User: My target is a DUF1488 family protein from Lichenibacterium: MRLTATDLPAVIDPFGLHFTMESRQGPVRCHVFREAVDELEESHARNAAEMLRRFTVHRKRLERVADRMYGAGHTTPWINVEDLLLGVSPDAWDYD

The starting nanobody is: QVQLQESGGGLVQTGGSLRLSCKASGRTSSIEAMAWSRQAPGKQREFVASIRIGDGYTYYSGSVKGRFTVSRDNAKETVYLQMNDLKPEDSAVYYCAALARSPPPGPKRYEEYWGRGTQVTVSS

Structure prediction before any mutation:
């Protein structure tokens, strides 16, 4: 499975931000947790404008992470700090 | 399924304080984060504050940082928003939100739940 980029803007939500990618089955909402937005530049993003600026700067990285997670079985990727740092698609299974 | 019920809204004078509560019920053990957002008439809904359930880490919008405090009571499954030094621009409907994770095993999935909101009005 593969996601492709869109040019739609990201949207701030209570838990971070989300953006849209495209799949063969239609649009896929991808989420980035607030702490992952902070990790993009190793500092606290002070406000919504700063979060959106970071999305713009780091968009391709976030899109690659979302695509890897989608290919690993995450039907709506939710990107946390670990997902940004590993450099490989995370395991789609939660073993708790 | 998670249900959220806000309470504590009302009318308060500028400079006053108010405490909002959001009680979660249903599958509350699946909740990983809770948040407050607000919407004034004619404006888009905006983030106010959030708290991560696992470690209690909190985030605040710049407009409320230093004046508002989000906290939780795990025993009562309740999140609070303490609002101090209130200003007329804080007037809005305040919504509670929760982020819940699908139980393991299986692919990680999250669902967002929203309360119906509580009105806060700050008079001059």
């Amino acid at each position: 499975m593969r996601l492709t980029a869109t040019d739609l803007p990201a949207v701030i939500d209570p838990f971070g931000l989300h953006f849209t990618m495209e799949s063969r089955q239609g649009p896929v909402r991808c989420h980035v947790f607030r702490e992952a937005v902070d990790e993009l530049e190793e500092s606290h993003a002070r406000n919504a404008a700063e979060m959106l600026r970071r999305f713009t700067v780091h968009r391709k990285r976030l899109e690659r992470v979302a695509d890897r997670m989608y290919g690993a079985g995450h039907t709506t990727p939710w990107i946390n700090v670990e997902d940004l740092l590993l450099g490989v698609s995370p395991d789609a299974w939660d073993y708790d | 399924q998670v249900q959220l019920q806000e309470s504590g809204g009302g009318l308060v004078q500028t400079g006053g304080s108010l405490r909002l509560s959001c009680k979660a019920s249903g599958r509350t053990s699946s909740i990983e984060a809770m948040a407050w957002s607000r919407q004034a008439p004619g404006k888009q809904r905006e983030f106010v504050a959030s708290i991560r359930i696992g470690d209690g880490y909190t985030y605040y919008s710049g407009s409320v940082k230093g004046r508002f405090t989000v906290s939780r009571d795990n025993a009562k499954e309740t999140v609070y928003l303490q609002m101090n030094d209130l200003k007329p621009e804080d007037s809005a409907v305040y919504y509670c939100a929760a982020l819940a994770r699908s139980p393991p095993p299986g692919p990680k999935r999250y669902e967002e739940y929203w309360g119906r909101g509580t009105q806060v009005t700050v008079s001059s």

How does it sit?

Expert: The structures here are models, so every effect on binding is a prediction, not a measurement. Numbering runs sequentially along each chain.

The binder's Ala33, Ala35, Phe47, Ala97 and Trp114 gather around the target's Pro14–Phe15 loop. In CDR3, Leu99 and Tyr110 meet target Phe33 and Trp78, while Arg101 pairs with target Asp96. In CDR2, Arg52 and Tyr59 engage target Glu35. This design is our first reference, and any design that improves on the reference replaces it.

User: What does Gly106→Leu do in the binder's CDR3?

Expert: Gly106 has no steady contact with the target. With leucine, computed binding goes down sharply, and the binder has no reliable placement. The loop may need glycine's backbone freedom or its small size.

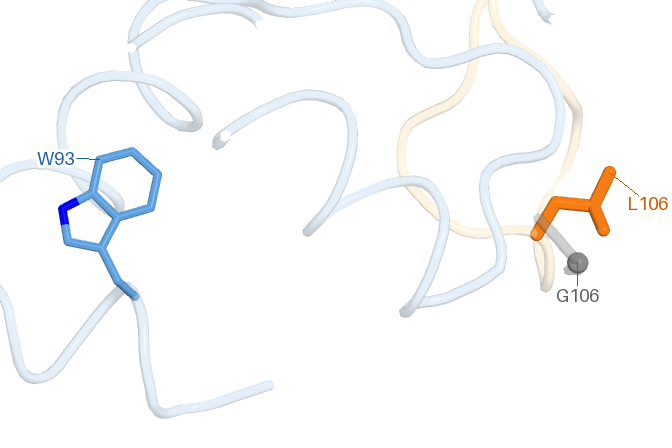
Gly106→Leu near target Trp93, with the old side chain gray, the new one orange and target residues blue. The close-ups each come from a single predicted structure, whose polar contacts are dashed; the text goes by what most predictions agree on, which may be fewer bonds.

User: And Ala97→Tyr, also in CDR3?

Expert: Ala97 rests against target Pro14 and Phe15. The mutation is predicted to be very harmful. The model cannot dock this design with confidence, probably because a ring overfills a space suited to a methyl group.

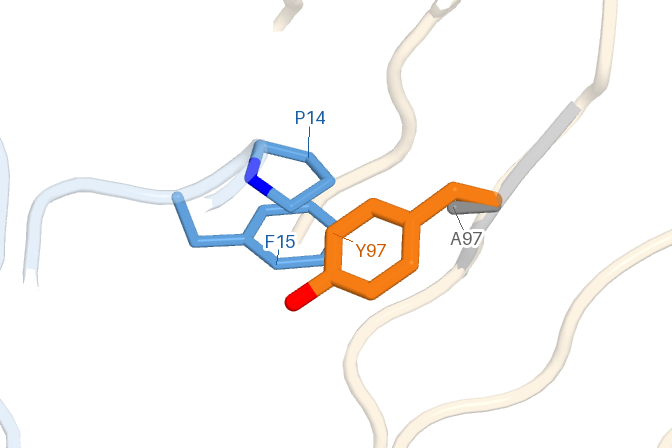
Ala97→Tyr laid onto the earlier pose, with target Pro14 and Phe15.

User: What about Tyr59→Ile in CDR2?

Expert: Tyr59 lies against target Arg34, Glu35 and His44 and hydrogen bonds to Glu35. This design scores far below the reference, and its position is uncertain. Isoleucine lacks both the flat ring and the hydroxyl, and either loss could matter.

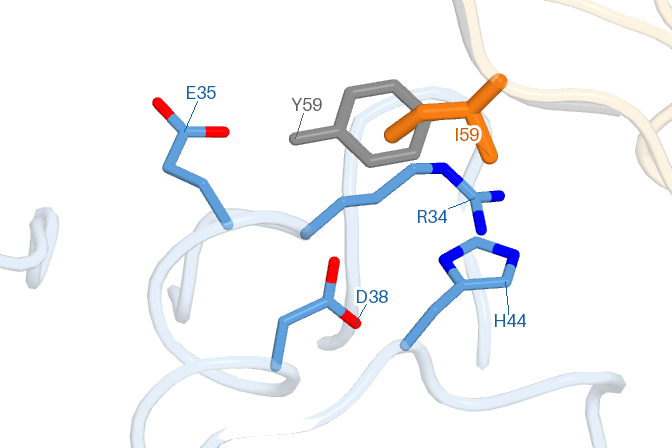
Tyr59→Ile laid onto the earlier pose, with target Arg34, Glu35, Asp38 and His44.

User: How does Arg52→Phe fare in the same loop?

Expert: Arg52 forms a salt bridge with target Glu35. Computed binding goes down, and no dependable arrangement emerges. A nonpolar ring is presumably a poor neighbor for that carboxylate.

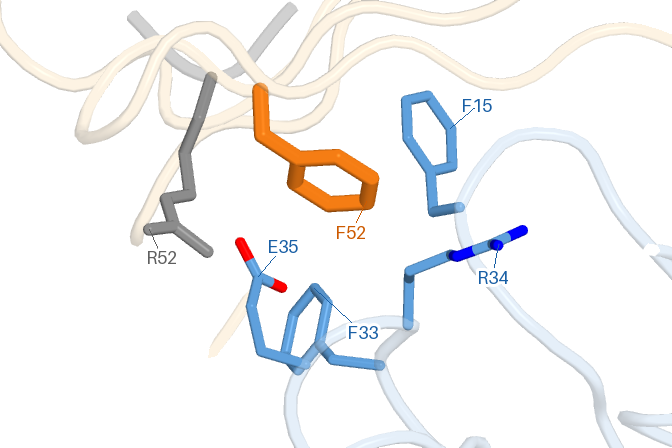
Arg52→Phe with target Phe15, Phe33, Arg34 and Glu35.

User: Back in CDR3, what happens with Tyr110→Ala?

Expert: Tyr110 nestles against target Phe33 and Trp78. The design scores well below the reference, with no trustworthy docking. Removing the ring likely leaves a gap beside those aromatic side chains.

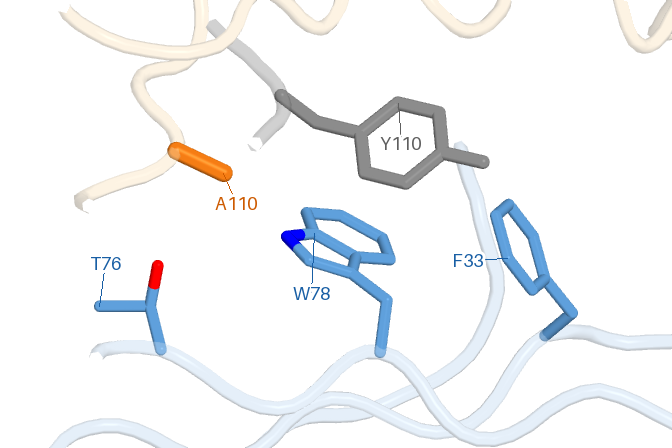
Tyr110→Ala with target Phe33, Thr76 and Trp78.

User: And Tyr110→Trp?

Expert: This puts a larger ring system in place of the one touching target Phe33 and Trp78. It is predicted to be strongly harmful, and the placement is again unreliable. Aromatic character alone seems insufficient; tyrosine's shape or hydroxyl may matter too.

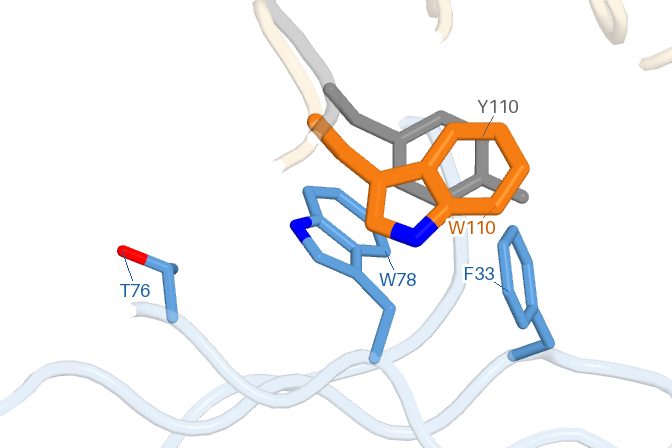
Tyr110→Trp with target Phe33, Thr76 and Trp78.

User: What does Tyr59→His do?

Expert: It replaces the CDR2 ring that spans target Arg34, Glu35 and His44. Computed binding goes down, though less than with isoleucine. His59 keeps only the Arg34 contact, suggesting that a smaller ring does part of the job but lacks tyrosine's reach.

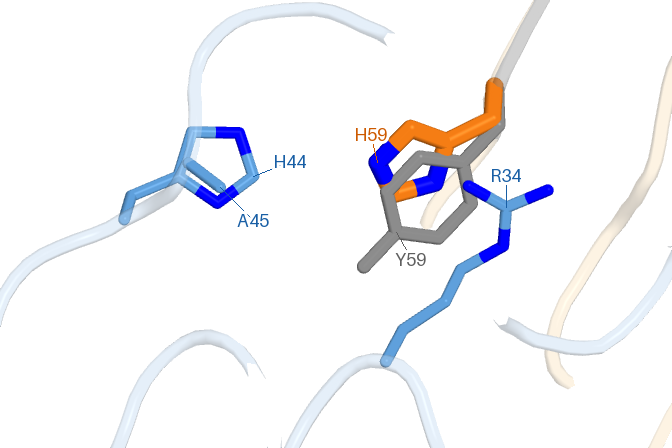
Tyr59→His with the old binder laid onto the new pose, showing target Arg34, His44 and Ala45.

User: How about Arg109→Glu in CDR3?

Expert: Arg109 makes no lasting contact with the target. The design scores above the reference and replaces it. Glu109 settles against target His74 and Thr75, hydrogen bonding to the Thr75 side chain and the backbone of Thr75 and Thr76. A carboxylate can accept bonds from a hydroxyl and backbone amides, which likely explains its fit to this loop.

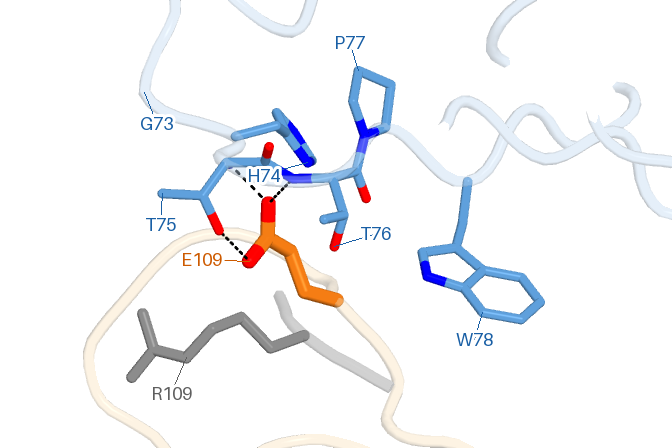
Arg109→Glu with the target loop from Gly73 to Trp78.

User: From there, what about Glu109→Leu?

Expert: Glu109 is bonded to target Thr75 and Thr76. The swap is predicted to be harmful. Leu109 only grazes Thr75, so the glutamate's value appears to lie in its polar tip. Glu109 stays.

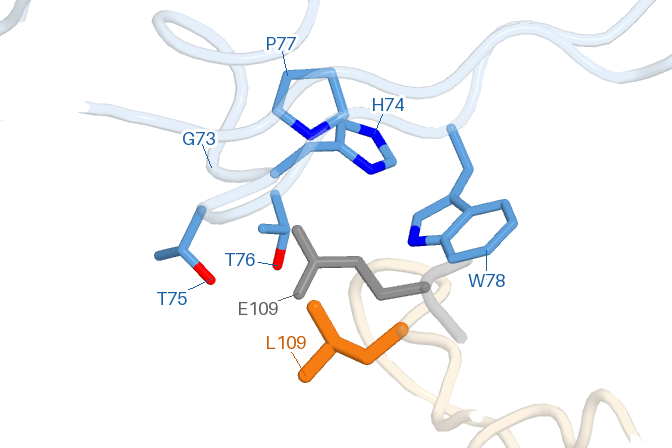
Glu109→Leu with the target loop from Gly73 to Trp78.

User: And Lys108→Arg next door?

Expert: In the reference, Lys108 hydrogen bonds through its backbone to target His74. Computed binding goes up, making this the reference, with Arg108 and Glu109. Arg108 forms a salt bridge with target Asp83 and a hydrogen bond to the backbone of target Trp78. The charge is unchanged, so the gain probably comes from arginine's longer reach and broad guanidinium group.

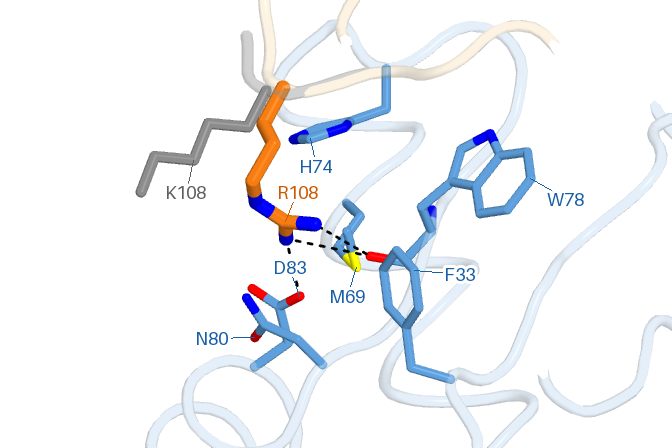
Lys108→Arg with target Phe33, Met69, His74, Trp78, Asn80 and Asp83.

User: What does Gly54→Ser do in CDR2?

Expert: Gly54 has no regular partner on the target. The mutation is predicted to be harmless, with no clear gain. Ser54 also makes no steady contact, which probably explains the indifference. The reference keeps glycine.

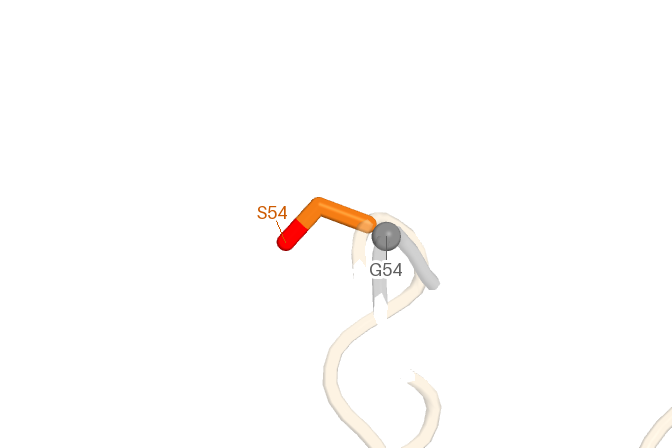
Gly54→Ser, with no target residue close enough to be drawn.

User: How does Arg108→Ser fare?

Expert: Arg108 links target Asp83 and the Trp78 backbone. Computed binding goes down steeply. Ser108 falls back on a backbone hydrogen bond to target His74, and although binder Arg52 gains contact with target Glu35, that does not compensate. A short, neutral side chain apparently cannot replace arginine's links.

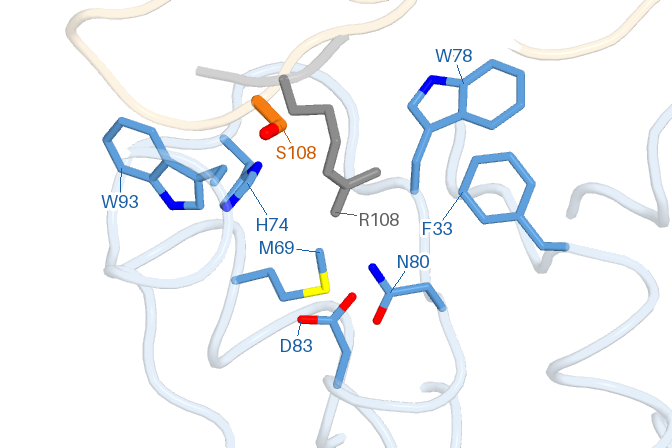
Arg108→Ser with target residues including His74, Trp78 and Asp83.

User: What about Pro107→Gly in CDR3?

Expert: Pro107 leans on target His74. This design scores far below the reference. Gly107 loses that contact, and its flexibility may also loosen the stretch that presents the binder's Arg108 and Glu109.

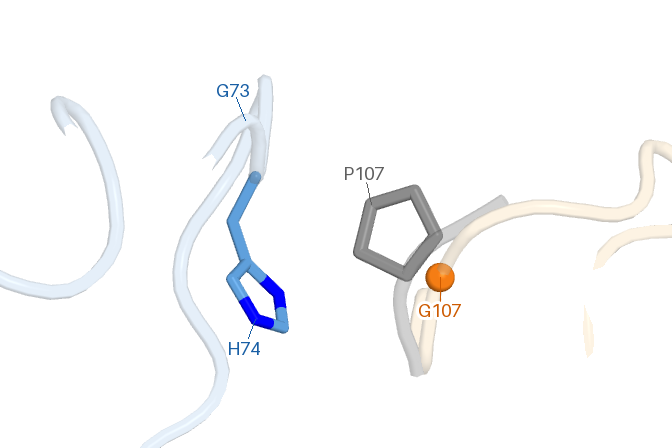
Pro107→Gly with target Gly73 and His74.

User: And Ala97→Lys?

Expert: In the current reference, Ala97 touches target Phe15. The mutation is predicted to be harmful. Lys97 reaches both Pro14 and Phe15, binder Arg52 gains contact with target Glu35, and binder Glu112 no longer sits close to the like-charged target Asp13. Those changes do not explain the decline. Crowding, as suspected for tyrosine, or a charge in a nonpolar spot may be responsible.

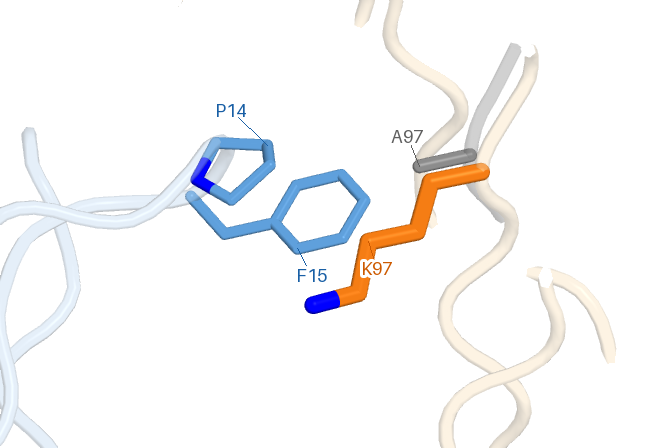
Ala97→Lys with target Pro14 and Phe15.

User: What happens with Leu99→Gly in CDR3?

Expert: Leu99 fits among target Phe15, Phe33 and Trp78. Computed binding goes down greatly. Gly99 merely brushes Pro14 and Phe15, and the binder shifts. Its Ala35 and Ala97 leave target Phe15 and its Tyr59 leaves target His44, while new contacts form with target Ile12, Pro14 and Glu35. Leucine seems to act as a hydrophobic anchor that positions the rest.

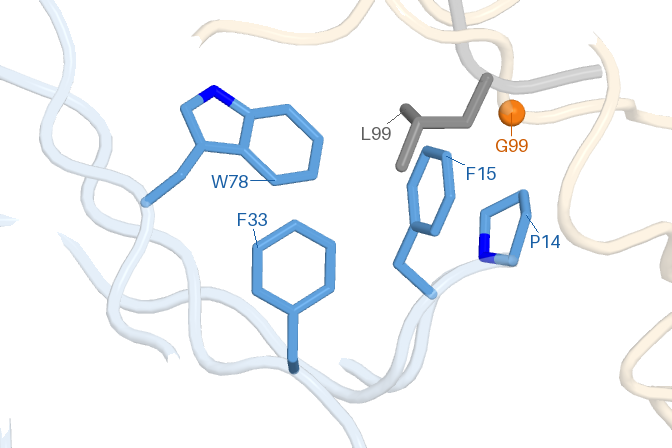
Leu99→Gly with target Pro14, Phe15, Phe33 and Trp78.

User: How about Tyr110→Asn?

Expert: Tyr110 still adjoins target Phe33 and Trp78. With asparagine the design scores far below the reference, and the model finds no convincing placement. A small polar amide probably cannot supply the surface those rings need.

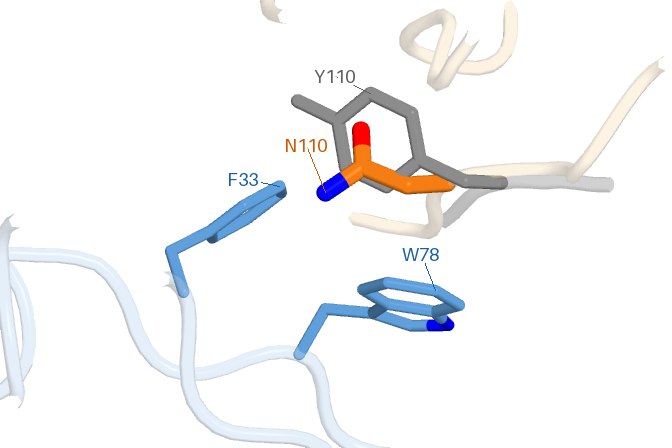
Tyr110→Asn with target Phe33 and Trp78.

User: What does Glu112→Ile do in CDR3?

Expert: Glu112 touches target Trp78 and lies near target Asp13, another negative charge. The mutation is predicted to be helpful, and it joins Arg108 and Glu109 in the reference. Ile112 keeps the Trp78 contact and adds target Phe15. Both relief from repulsion and added hydrophobic packing may contribute, and this design cannot separate them.

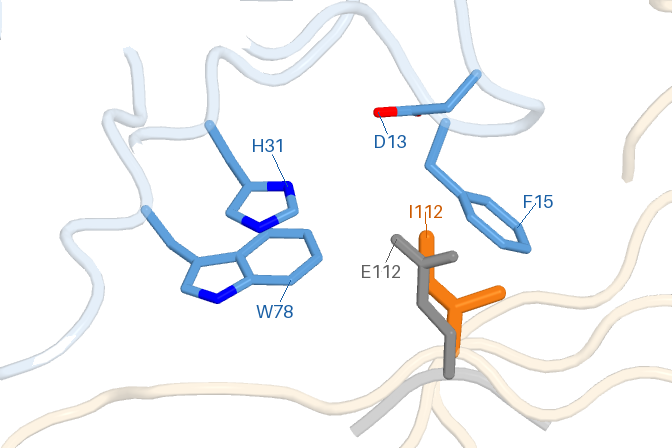
Glu112→Ile with target Asp13, Phe15, His31 and Trp78.

User: And Tyr110→Lys?

Expert: This replaces the ring beside target Phe33 and Trp78 with a flexible, charged chain. Computed binding goes down by a wide margin. Lys110 keeps Trp78 but loses Phe33. Binder Glu109 gains hydrogen bonds to target His74 and Thr76, but binder Pro107 leaves His74, and binder Arg108 loses its bonds to target Trp78 and Asp83 and ends up near the like-charged target Arg29. Tyrosine therefore seems to help hold its CDR3 neighbors in place.

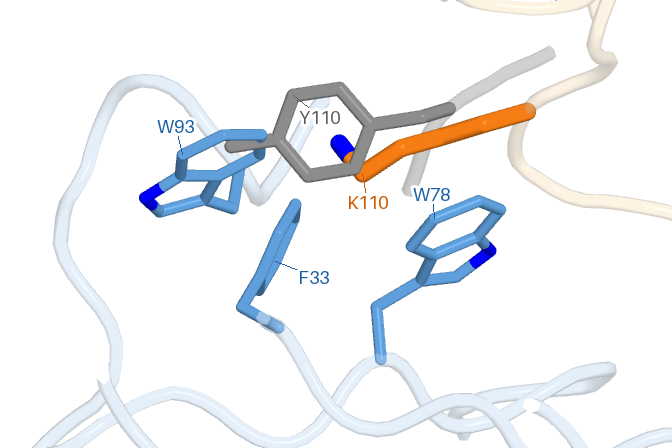
Tyr110→Lys with target Phe33, Trp78 and Trp93.

User: Which design is best overall?

Expert: The one carrying Lys108→Arg/Arg109→Glu/Glu112→Ile. It scores far above the starting design, and its predicted interface is confident.

Its sequence is: QVQLQESGGGLVQTGGSLRLSCKASGRTSSIEAMAWSRQAPGKQREFVASIRIGDGYTYYSGSVKGRFTVSRDNAKETVYLQMNDLKPEDSAVYYCAALARSPPPGPREYEIYWGRGTQVTVSS

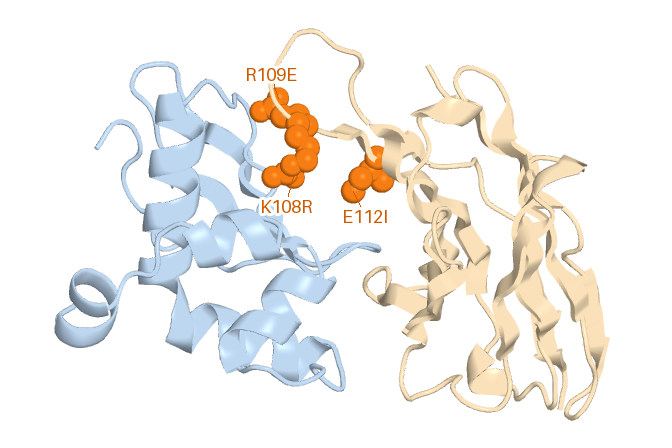
The whole final complex, with the target pale blue, the binder pale orange and the side chains that differ from the start as orange spheres.

User: So what does this target want from a binder?

Expert: The predictions favor a closely fitted hydrophobic center with specific polar contacts beside it. Target Phe15, Phe33 and Trp78 form that center, met by the binder's Leu99, Tyr110 and Ile112. At 110, tyrosine outperforms the smaller, larger and charged replacements tried. Binder position 97 does best as a small alanine against target Pro14 and Phe15.

Alongside, the models favor an acceptor such as glutamate at binder position 109 for target Thr75 and Thr76, arginine at 108 for target Asp83 and the Trp78 backbone, and proline at 107 against target His74. In CDR2, they prefer Tyr59 against target Arg34 and His44. Binder Arg52 beats phenylalanine, although its starting salt bridge is absent from the final model.

The predictions argue against bulk at binder positions 97 and 106, against trimming the side chains at 99, 107, 108 or 110, and against an acidic residue at 112, where target Asp13 and aromatic rings are the neighbors.